# Fitting a helical minibinder to a DUF3127 domain

A protein surface that mixes aromatic rings with charged side chains poses a double problem. A binder must cover nonpolar groups while leaving nearby charges either solvated or suitably paired. The strands and loops of this target, a DUF3127 domain-containing protein, presented such a surface.

Target sequence: MEVIGKVKLIGEVQAFGANGFRKRELVVTTDDQYPQMIMIEFVQDKCDLLNGYAVGQDVKVAINLRGREWISPQGDTKYFNSVQGWRIESLAQSGAQGENLPPVDQFQPASDISNEEPDDLPF

The starting binder had 88 residues arranged in three helices: SSPAERVREALRRAWDRIIEAAKRRRLSERKRERVIERVARLWSWIRQLISEIKAADPGDRKKIADIVRDAMAMIRQDEAEILRIINQ

Predicted starting complex, target first:
């Protein structure tokens, strides 16, 4: 599943614990007749995929949709969605040069579940 | 402390326990990926609940208390599931 459009925002890396859990947010404005601003989360080593990109670039982003139904003890129901990114490529010249993407199985070492205490949360 | 801060602190403590449990186990690459993915989902959803707390009318104490209760229950539930994955 893919999101195609123009980079609107590249967030700062948000880290939880030293060498621990990392997250980075990307917002893409879709190339639709009625544009949508889609926030996409990149986690751990996937955060580094965004280093070569800038606001205004045309991109194709590979994503996974994650969702949950939550029923509170009082019987109230809520739905949660998240959009997780795992690949990004530039569209400006992708057809002419082929893909130049980092390997998708580049993960943090086993110590990425840090033996250090979390520092702070981004929110 | 504020309601949002209480939820953030509960999440931090849950991650402390998850990290400590993971350190005691030498997780396979696949199991590590499962744990990471579930932590990422929990973080994303708790952030949404914190945003609801911050957007709520401060005088609507019942609504805020209900959101806090839901966030705490979600953290406990997801922590338990993540610990189960780690200890499998």

Each design was made from the best one so far, called the current lead, and compared with it. All structures and binding outcomes were computational predictions, untested by experiment.

## Design 1: M74->Q

Binder M74, on helix 3, lay against target R68, W70 and F80. Benchmarked against the starting lead, the M74->Q variant ranked far lower for predicted binding and was set aside. No reliable bound arrangement emerged. Glutamine is close to methionine in length, but its amide probably made a poor substitute for a nonpolar chain beside two aromatic rings.

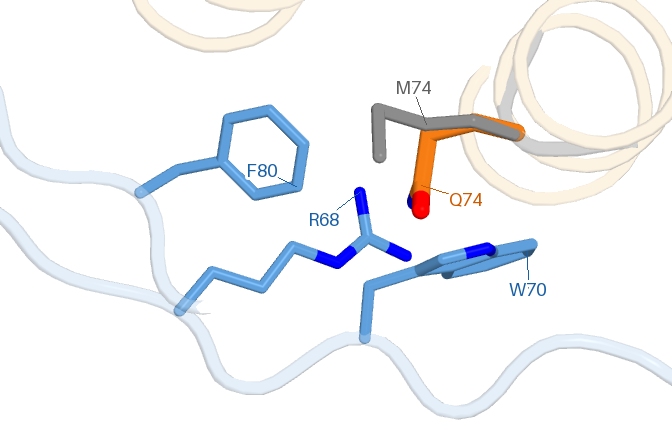
M74->Q is overlaid on the earlier pose near target R68, W70 and F80, with the old side chain gray, the new one orange and target residues blue. Only one of the repeated predictions is pictured each time, with dashes for its possible hydrogen bonds; the text goes by what most predictions agree on, which may be fewer bonds.

## Design 2: R32->P

On helix 2, binder R32 only grazed target F107. In the prediction, R32->P appeared to impair binding severely, and the lead was unchanged. The variant could not be placed on the target with confidence. Proline lacks the backbone NH needed for helical hydrogen bonding, so a distorted helix was a likelier cause than the loss of so slight a contact.

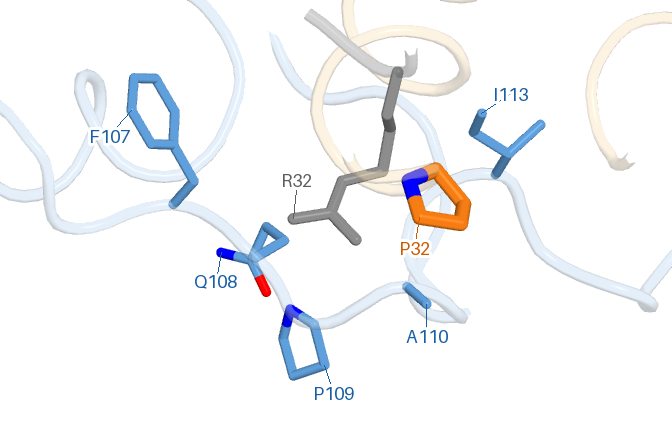
R32->P is superimposed on the earlier pose beside target F107, Q108 and P109.

## Design 3: W15->M and A40->E

Binder W15, on helix 1, rested on target F16, while binder A40, on helix 2, met target F21. The variant with W15->M and A40->E was predicted to bind more strongly than the current lead and replaced it.

The binder shifted on the target. Its M15 reached both target F16 and F21, and its E40 lay against target V43. Binder I19, D70 and A73 gained contacts with target F21, W70 and P73, respectively, although losses included the salt bridge from binder E52 to target K78. Flexible methionine may have fitted the two rings better than rigid tryptophan, but neither mutation was tested alone.

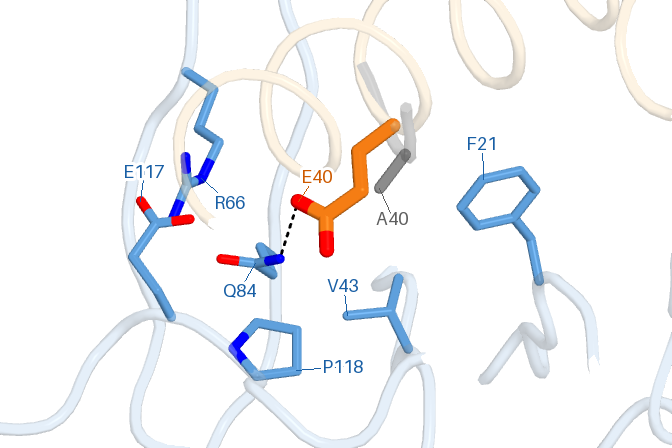
A40->E is shown with target F21, V43, R66 and Q84.

## Design 4: W45->R

Binder W45, on helix 2, leaned on target R68 and F80. The W45->R change sharply decreased predicted affinity and was dropped. The model gave no dependable complex, but placing a positive charge beside target R68 plausibly introduced repulsion.

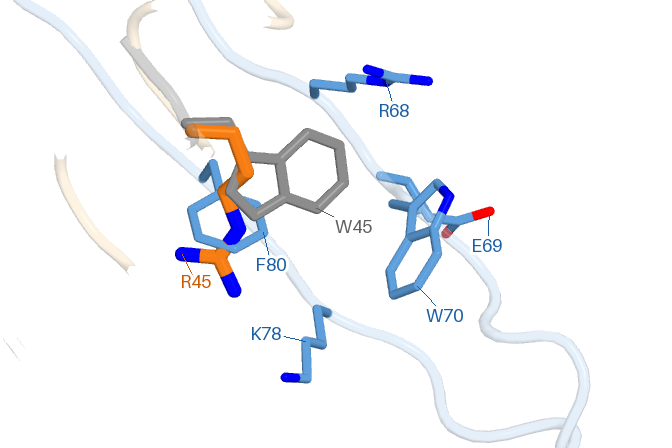
W45->R is laid onto the earlier pose among target R68, W70, K78 and F80.

## Design 5: R69->H

Binder R69, on helix 3, touched Q74 in a target loop. When R69->H was assessed against the current lead, its predicted binding was judged about equivalent, so arginine stayed. Histidine contacted target P73 instead, apparently exchanging one loop contact for another of similar worth.

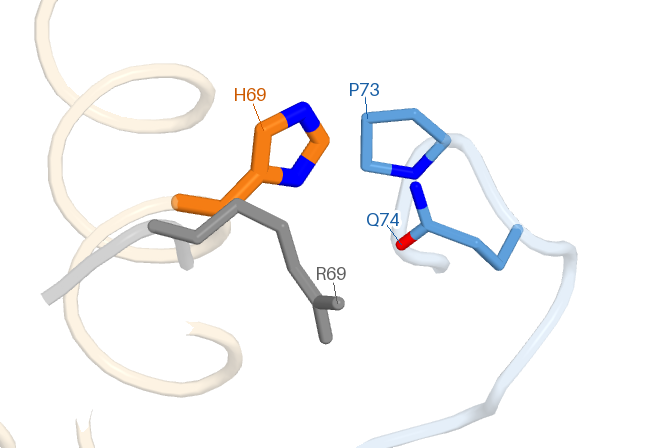
R69->H appears beside target P73 and Q74.

## Design 6: A22->I and V35->I

Neither A22 on binder helix 1 nor V35 on helix 2 touched the target consistently. Here A22->I with V35->I greatly lowered predicted binding, and the pair was discarded. No trustworthy pose remained, and interface contacts did not explain the loss. The larger side chains may have crowded the binder's own helices.

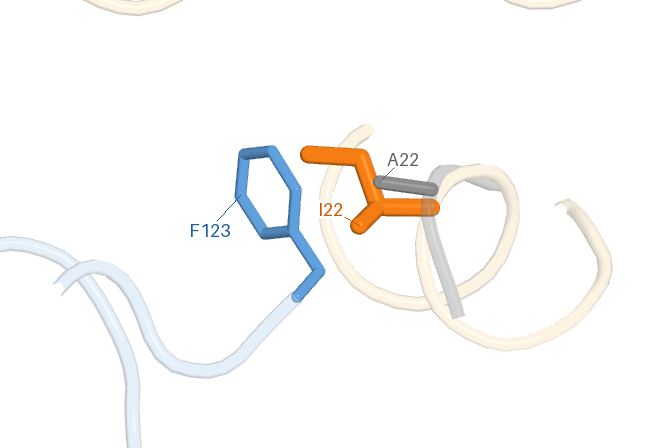
A22->I is overlaid on the earlier pose with target F123.

## Design 7: E40->L and M74->R

Binder E40 contacted target V43, and binder M74 sat against target W70 and F80. Compared with the current lead, the variant carrying E40->L and M74->R ranked far lower for predicted binding and was not kept.

The leucine reached target F21, V43 and Q44. The arginine still touched target W70, but lost F80 and approached the positive charge of target R68. Repulsion and lost packing probably outweighed the added contacts, consistent with M74->Q, although the leucine's share was unknown.

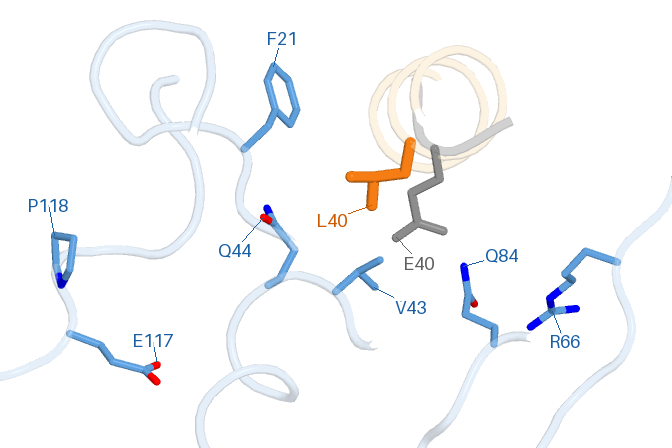
E40->L is drawn with target F21, V43, Q44 and R66.

## Design 8: E40->A and W43->V

On helix 2, binder W43 spread across target Q14, F16, F21, R22 and K23, while binder E40 met target V43. Together, E40->A and W43->V appeared to impair modelled binding, and the lead stood.

The alanine touched target F21 and V43. The valine retained target F16, F21 and K23 but no longer reached Q14 or R22, and helix 1 lost two packing interactions. A small branched side chain probably could not replace the broad indole ring.

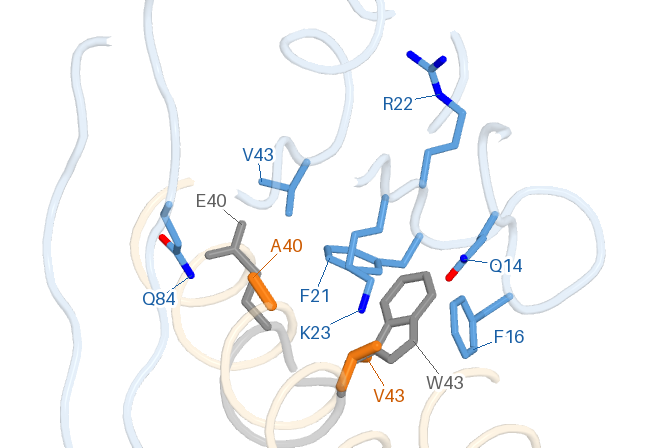
W43->V and E40->A are shown against target Q14, F16, F21, R22, K23 and V43.

## Design 9: W43->V and W45->S

Binder W43 covered the patch around target F16 and F21, and binder W45 adjoined target R68 and F80. With W43->V and W45->S, the variant was predicted to bind far less strongly than the current lead and was abandoned. Its placement on the target was uncertain. Removing both large rings may have cost too much packing, though their separate contributions were unresolved.

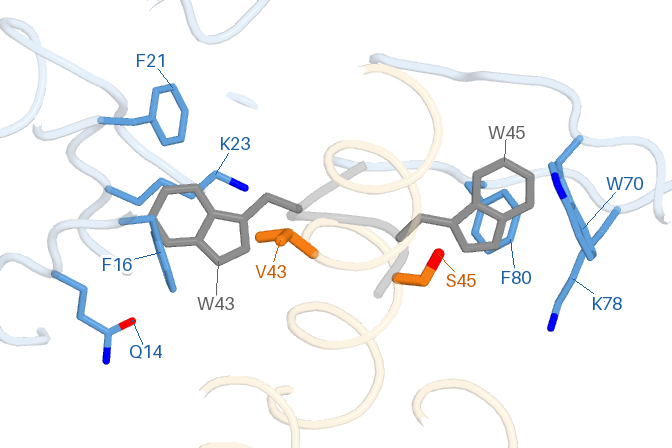
W43->V and W45->S are superimposed on the earlier pose near target F16, F21, W70 and F80.

## Design 10: R41->D

Binder R41, on helix 2, pressed against target R68, bringing two positive charges together. The R41->D change greatly increased predicted affinity, and this design became the current lead.

The aspartate formed a salt bridge with target R66. Binder R8, I36 and E37 also gained packing against target F16, F123 and R66, respectively. As the only mutation, the charge reversal earned the credit, most likely because it replaced repulsion with attraction.

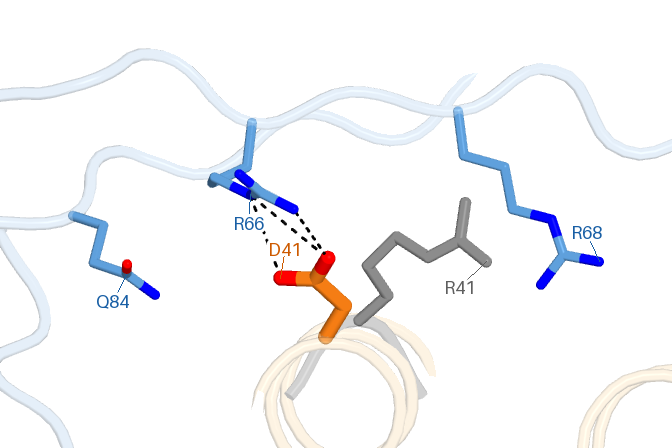
R41->D is shown beside target R66, R68 and Q84.

## Design 11: E37->N and E40->N

On helix 2, binder E37 formed a salt bridge with target R66. Binder E40 now paired with target K23, made hydrogen bonds to target R22 and K23, and touched target V43. Predicted binding for E37->N with E40->N was judged about equivalent to that of the current lead, which was retained.

Binder N37 scarcely reached target R66, while binder N40 contacted target F21 and V43 and hydrogen-bonded to target Q44. Either these contacts compensated, or the lost salt bridges had contributed little.

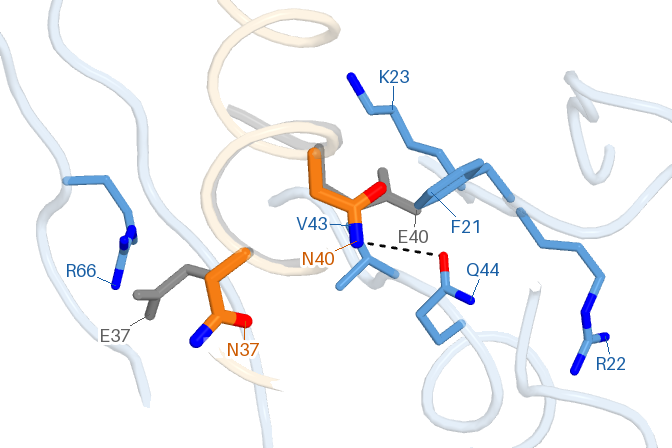
E37->N and E40->N appear with target F21, K23, V43, Q44 and R66.

## Design 12: R32->K and W43->V

Binder R32 now rested on target F123, and binder W43 still spanned target Q14, F16, F21, R22 and K23. Here R32->K with W43->V lowered predicted binding steeply, and neither was adopted.

The lysine kept the contact with target F123, but the valine held only target F16 and F21. Binder I19 and I36 also slipped off target F21. The lost packing pointed to the valine as the likelier cause.

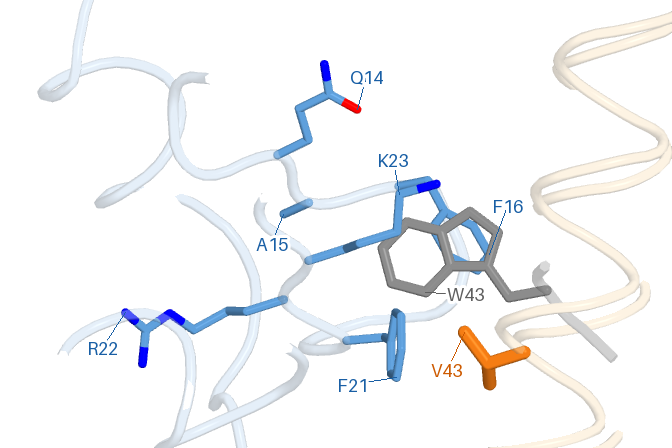
W43->V is drawn against target Q14, A15, F16, F21, R22 and K23.

## Design 13: D70->E and Q77->R

On helix 3, binder D70 touched target W70 and formed a salt bridge with target K78, while binder Q77 hydrogen-bonded to target W70. Set against the current lead, the variant with D70->E and Q77->R ranked lower for predicted binding and was passed over.

The glutamate contacted target W70 and S72 without keeping the salt bridge. The arginine lay on target W70 and hydrogen-bonded to the backbone of target I71. Binder E52 picked up target K78, but binder R69 lost target Q74. The longer side chains may have unsettled the fit along this loop.

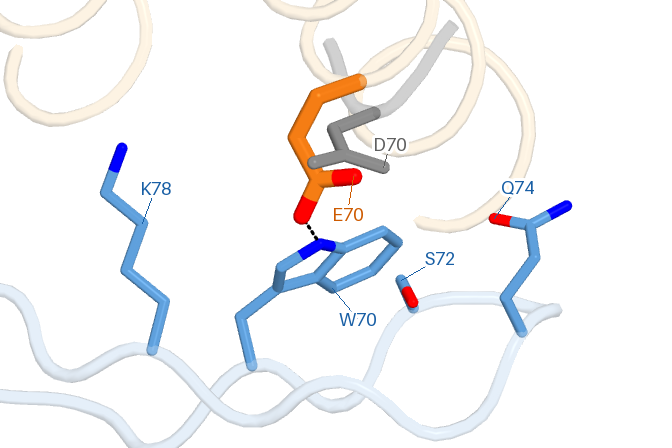
D70->E is shown near target W70, S72, Q74 and K78.

## Design 14: R32->K

Binder R32, lying against target F123, was next mutated alone. R32->K appeared to have little effect on predicted binding, so the lead kept arginine. Lysine preserved the packing and added a hydrogen bond to the backbone of target F123. Its neutrality implicated W43->V in design 12 and suggested that the trouble in design 2 came from proline itself.

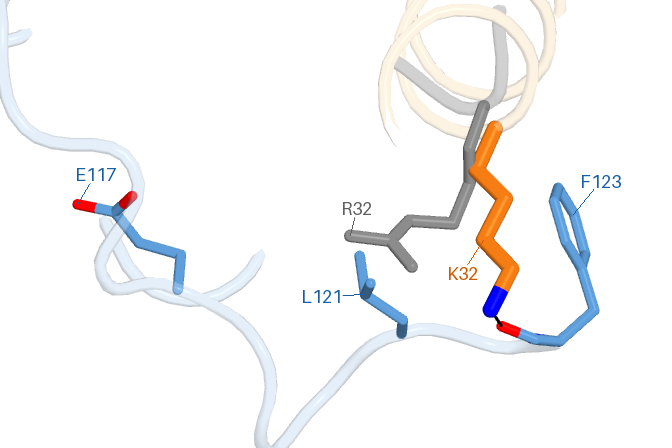
R32->K appears beside target E117, L121 and F123.

## Design 15: I19->M and R47->Y

Binder I19, on helix 1, touched target N19 and F21. Binder R47, on helix 2, formed salt bridges with target E25 and E41 but sat close to target K23. The variant with I19->M and R47->Y was predicted to bind about as strongly as the current lead and did not displace it.

The methionine additionally reached target P122 and F123, and the tyrosine settled on target F16. Extra packing and relief from a like charge may have offset the lost salt bridges.

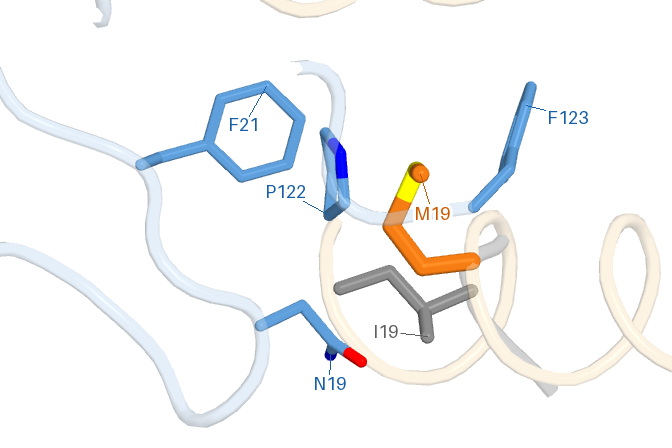
I19->M is drawn with target N19, F21, P122 and F123.

## Design 16: R12->W and D16->Y

On helix 1, binder R12 lay along target F16, and binder D16 only brushed target N19. Combining R12->W with D16->Y left predicted affinity essentially unaltered, and the lead remained.

Both new rings contacted target F16, as did binder I19, but binder R8, L11 and W43 lost their hold on it. The added aromatics seemingly competed for a surface that was already covered.

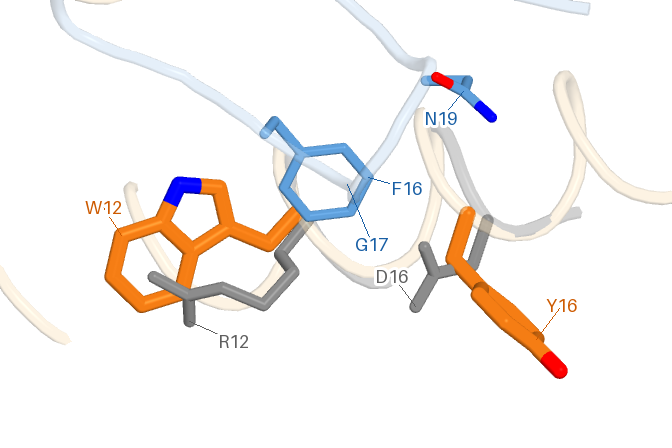
R12->W and D16->Y are shown near target F16, G17 and N19.

## Design 17: E40->A and W45->S

Binder E40 engaged target R22, K23 and V43, while binder W45 covered target G67, R68 and F80. When E40->A with W45->S was assessed against the current lead, its predicted binding was judged better, and both mutations were carried forward.

The alanine made only glancing contact with target V43 and Q84, and the serine retained target F80. Binder I18 and I19 gained contacts with target F21 and G20, respectively, while several others were lost. The contacts did not clearly explain the gain, though smaller side chains may have let helix 1 settle differently. Unlike design 9, this variant had serine alongside binder A40, D41 and W43, so context probably mattered.

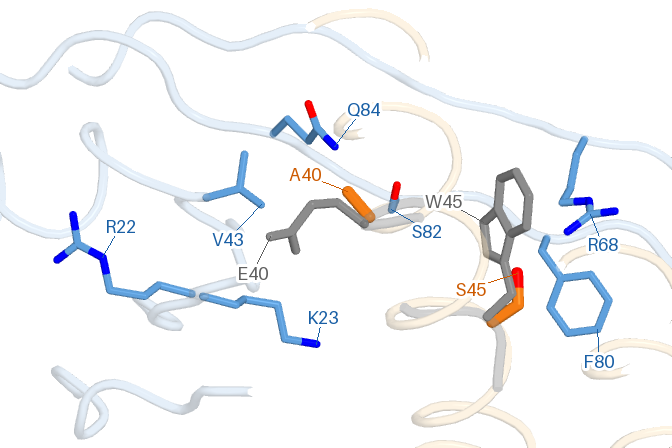
E40->A and W45->S appear with target K23, V43, R68, F80 and Q84.

## Design 18: R12->G and V39->M

Binder R12 rested on target F16, and binder V39, on helix 2, on target F21. Here R12->G with V39->M lowered predicted binding, and the lead held.

The methionine reached target F21 and F123, whereas the glycine barely met target G17. Binder D16 gained hydrogen bonds to the target backbone, but binder M15 lost target F16 and binder I18 lost target F21. Glycine may have removed packing and loosened helix 1, although its effect was not isolated.

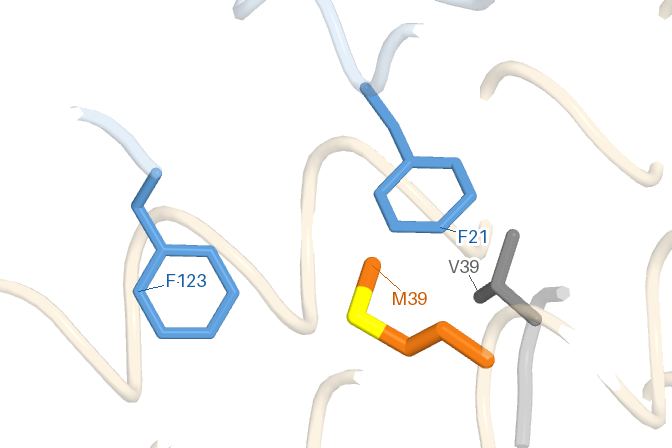
V39->M is shown with target F21 and F123.

## What the target asks of a binder

Design 17 was the best overall, with a confidently modelled interface and predicted binding far above that of the start. It carried W15->M, R41->D and W45->S, with position 40 back at alanine.

Final sequence: SSPAERVREALRRAMDRIIEAAKRRRLSERKRERVIERVADLWSSIRQLISEIKAADPGDRKKIADIVRDAMAMIRQDEAEILRIINQ

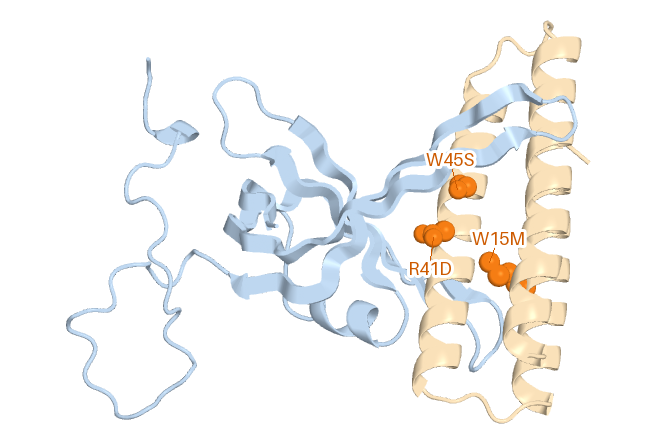
The final complex shows the target in pale blue and the binder in pale orange, with side chains that differ from the start as orange spheres.

The predictions favored covering two aromatic patches. Target F16 and F21 were best served by the broad ring of binder W43, supported in the model by aliphatic side chains at binder positions 11, 15, 18, 19 and 39. Target W70 and F80 favored nonpolar methionine at binder position 74. Near target R66 and R68, an acid at binder position 41 gave the clearest gain.

On binder helix 3, the shorter polar pair D70 and Q77 was preferred to longer replacements. Small residues suited binder positions 40 and 45 when combined, with D41 and W43 present. Binder positions 32, 37, 47 and 69 tolerated some substitution, alone or in pairs.

The predictions argued against positive charge beside target R68, shrinking binder W43, and enlarging binder positions 22 and 35 together. Designs that put proline or glycine into a helix also fared worse.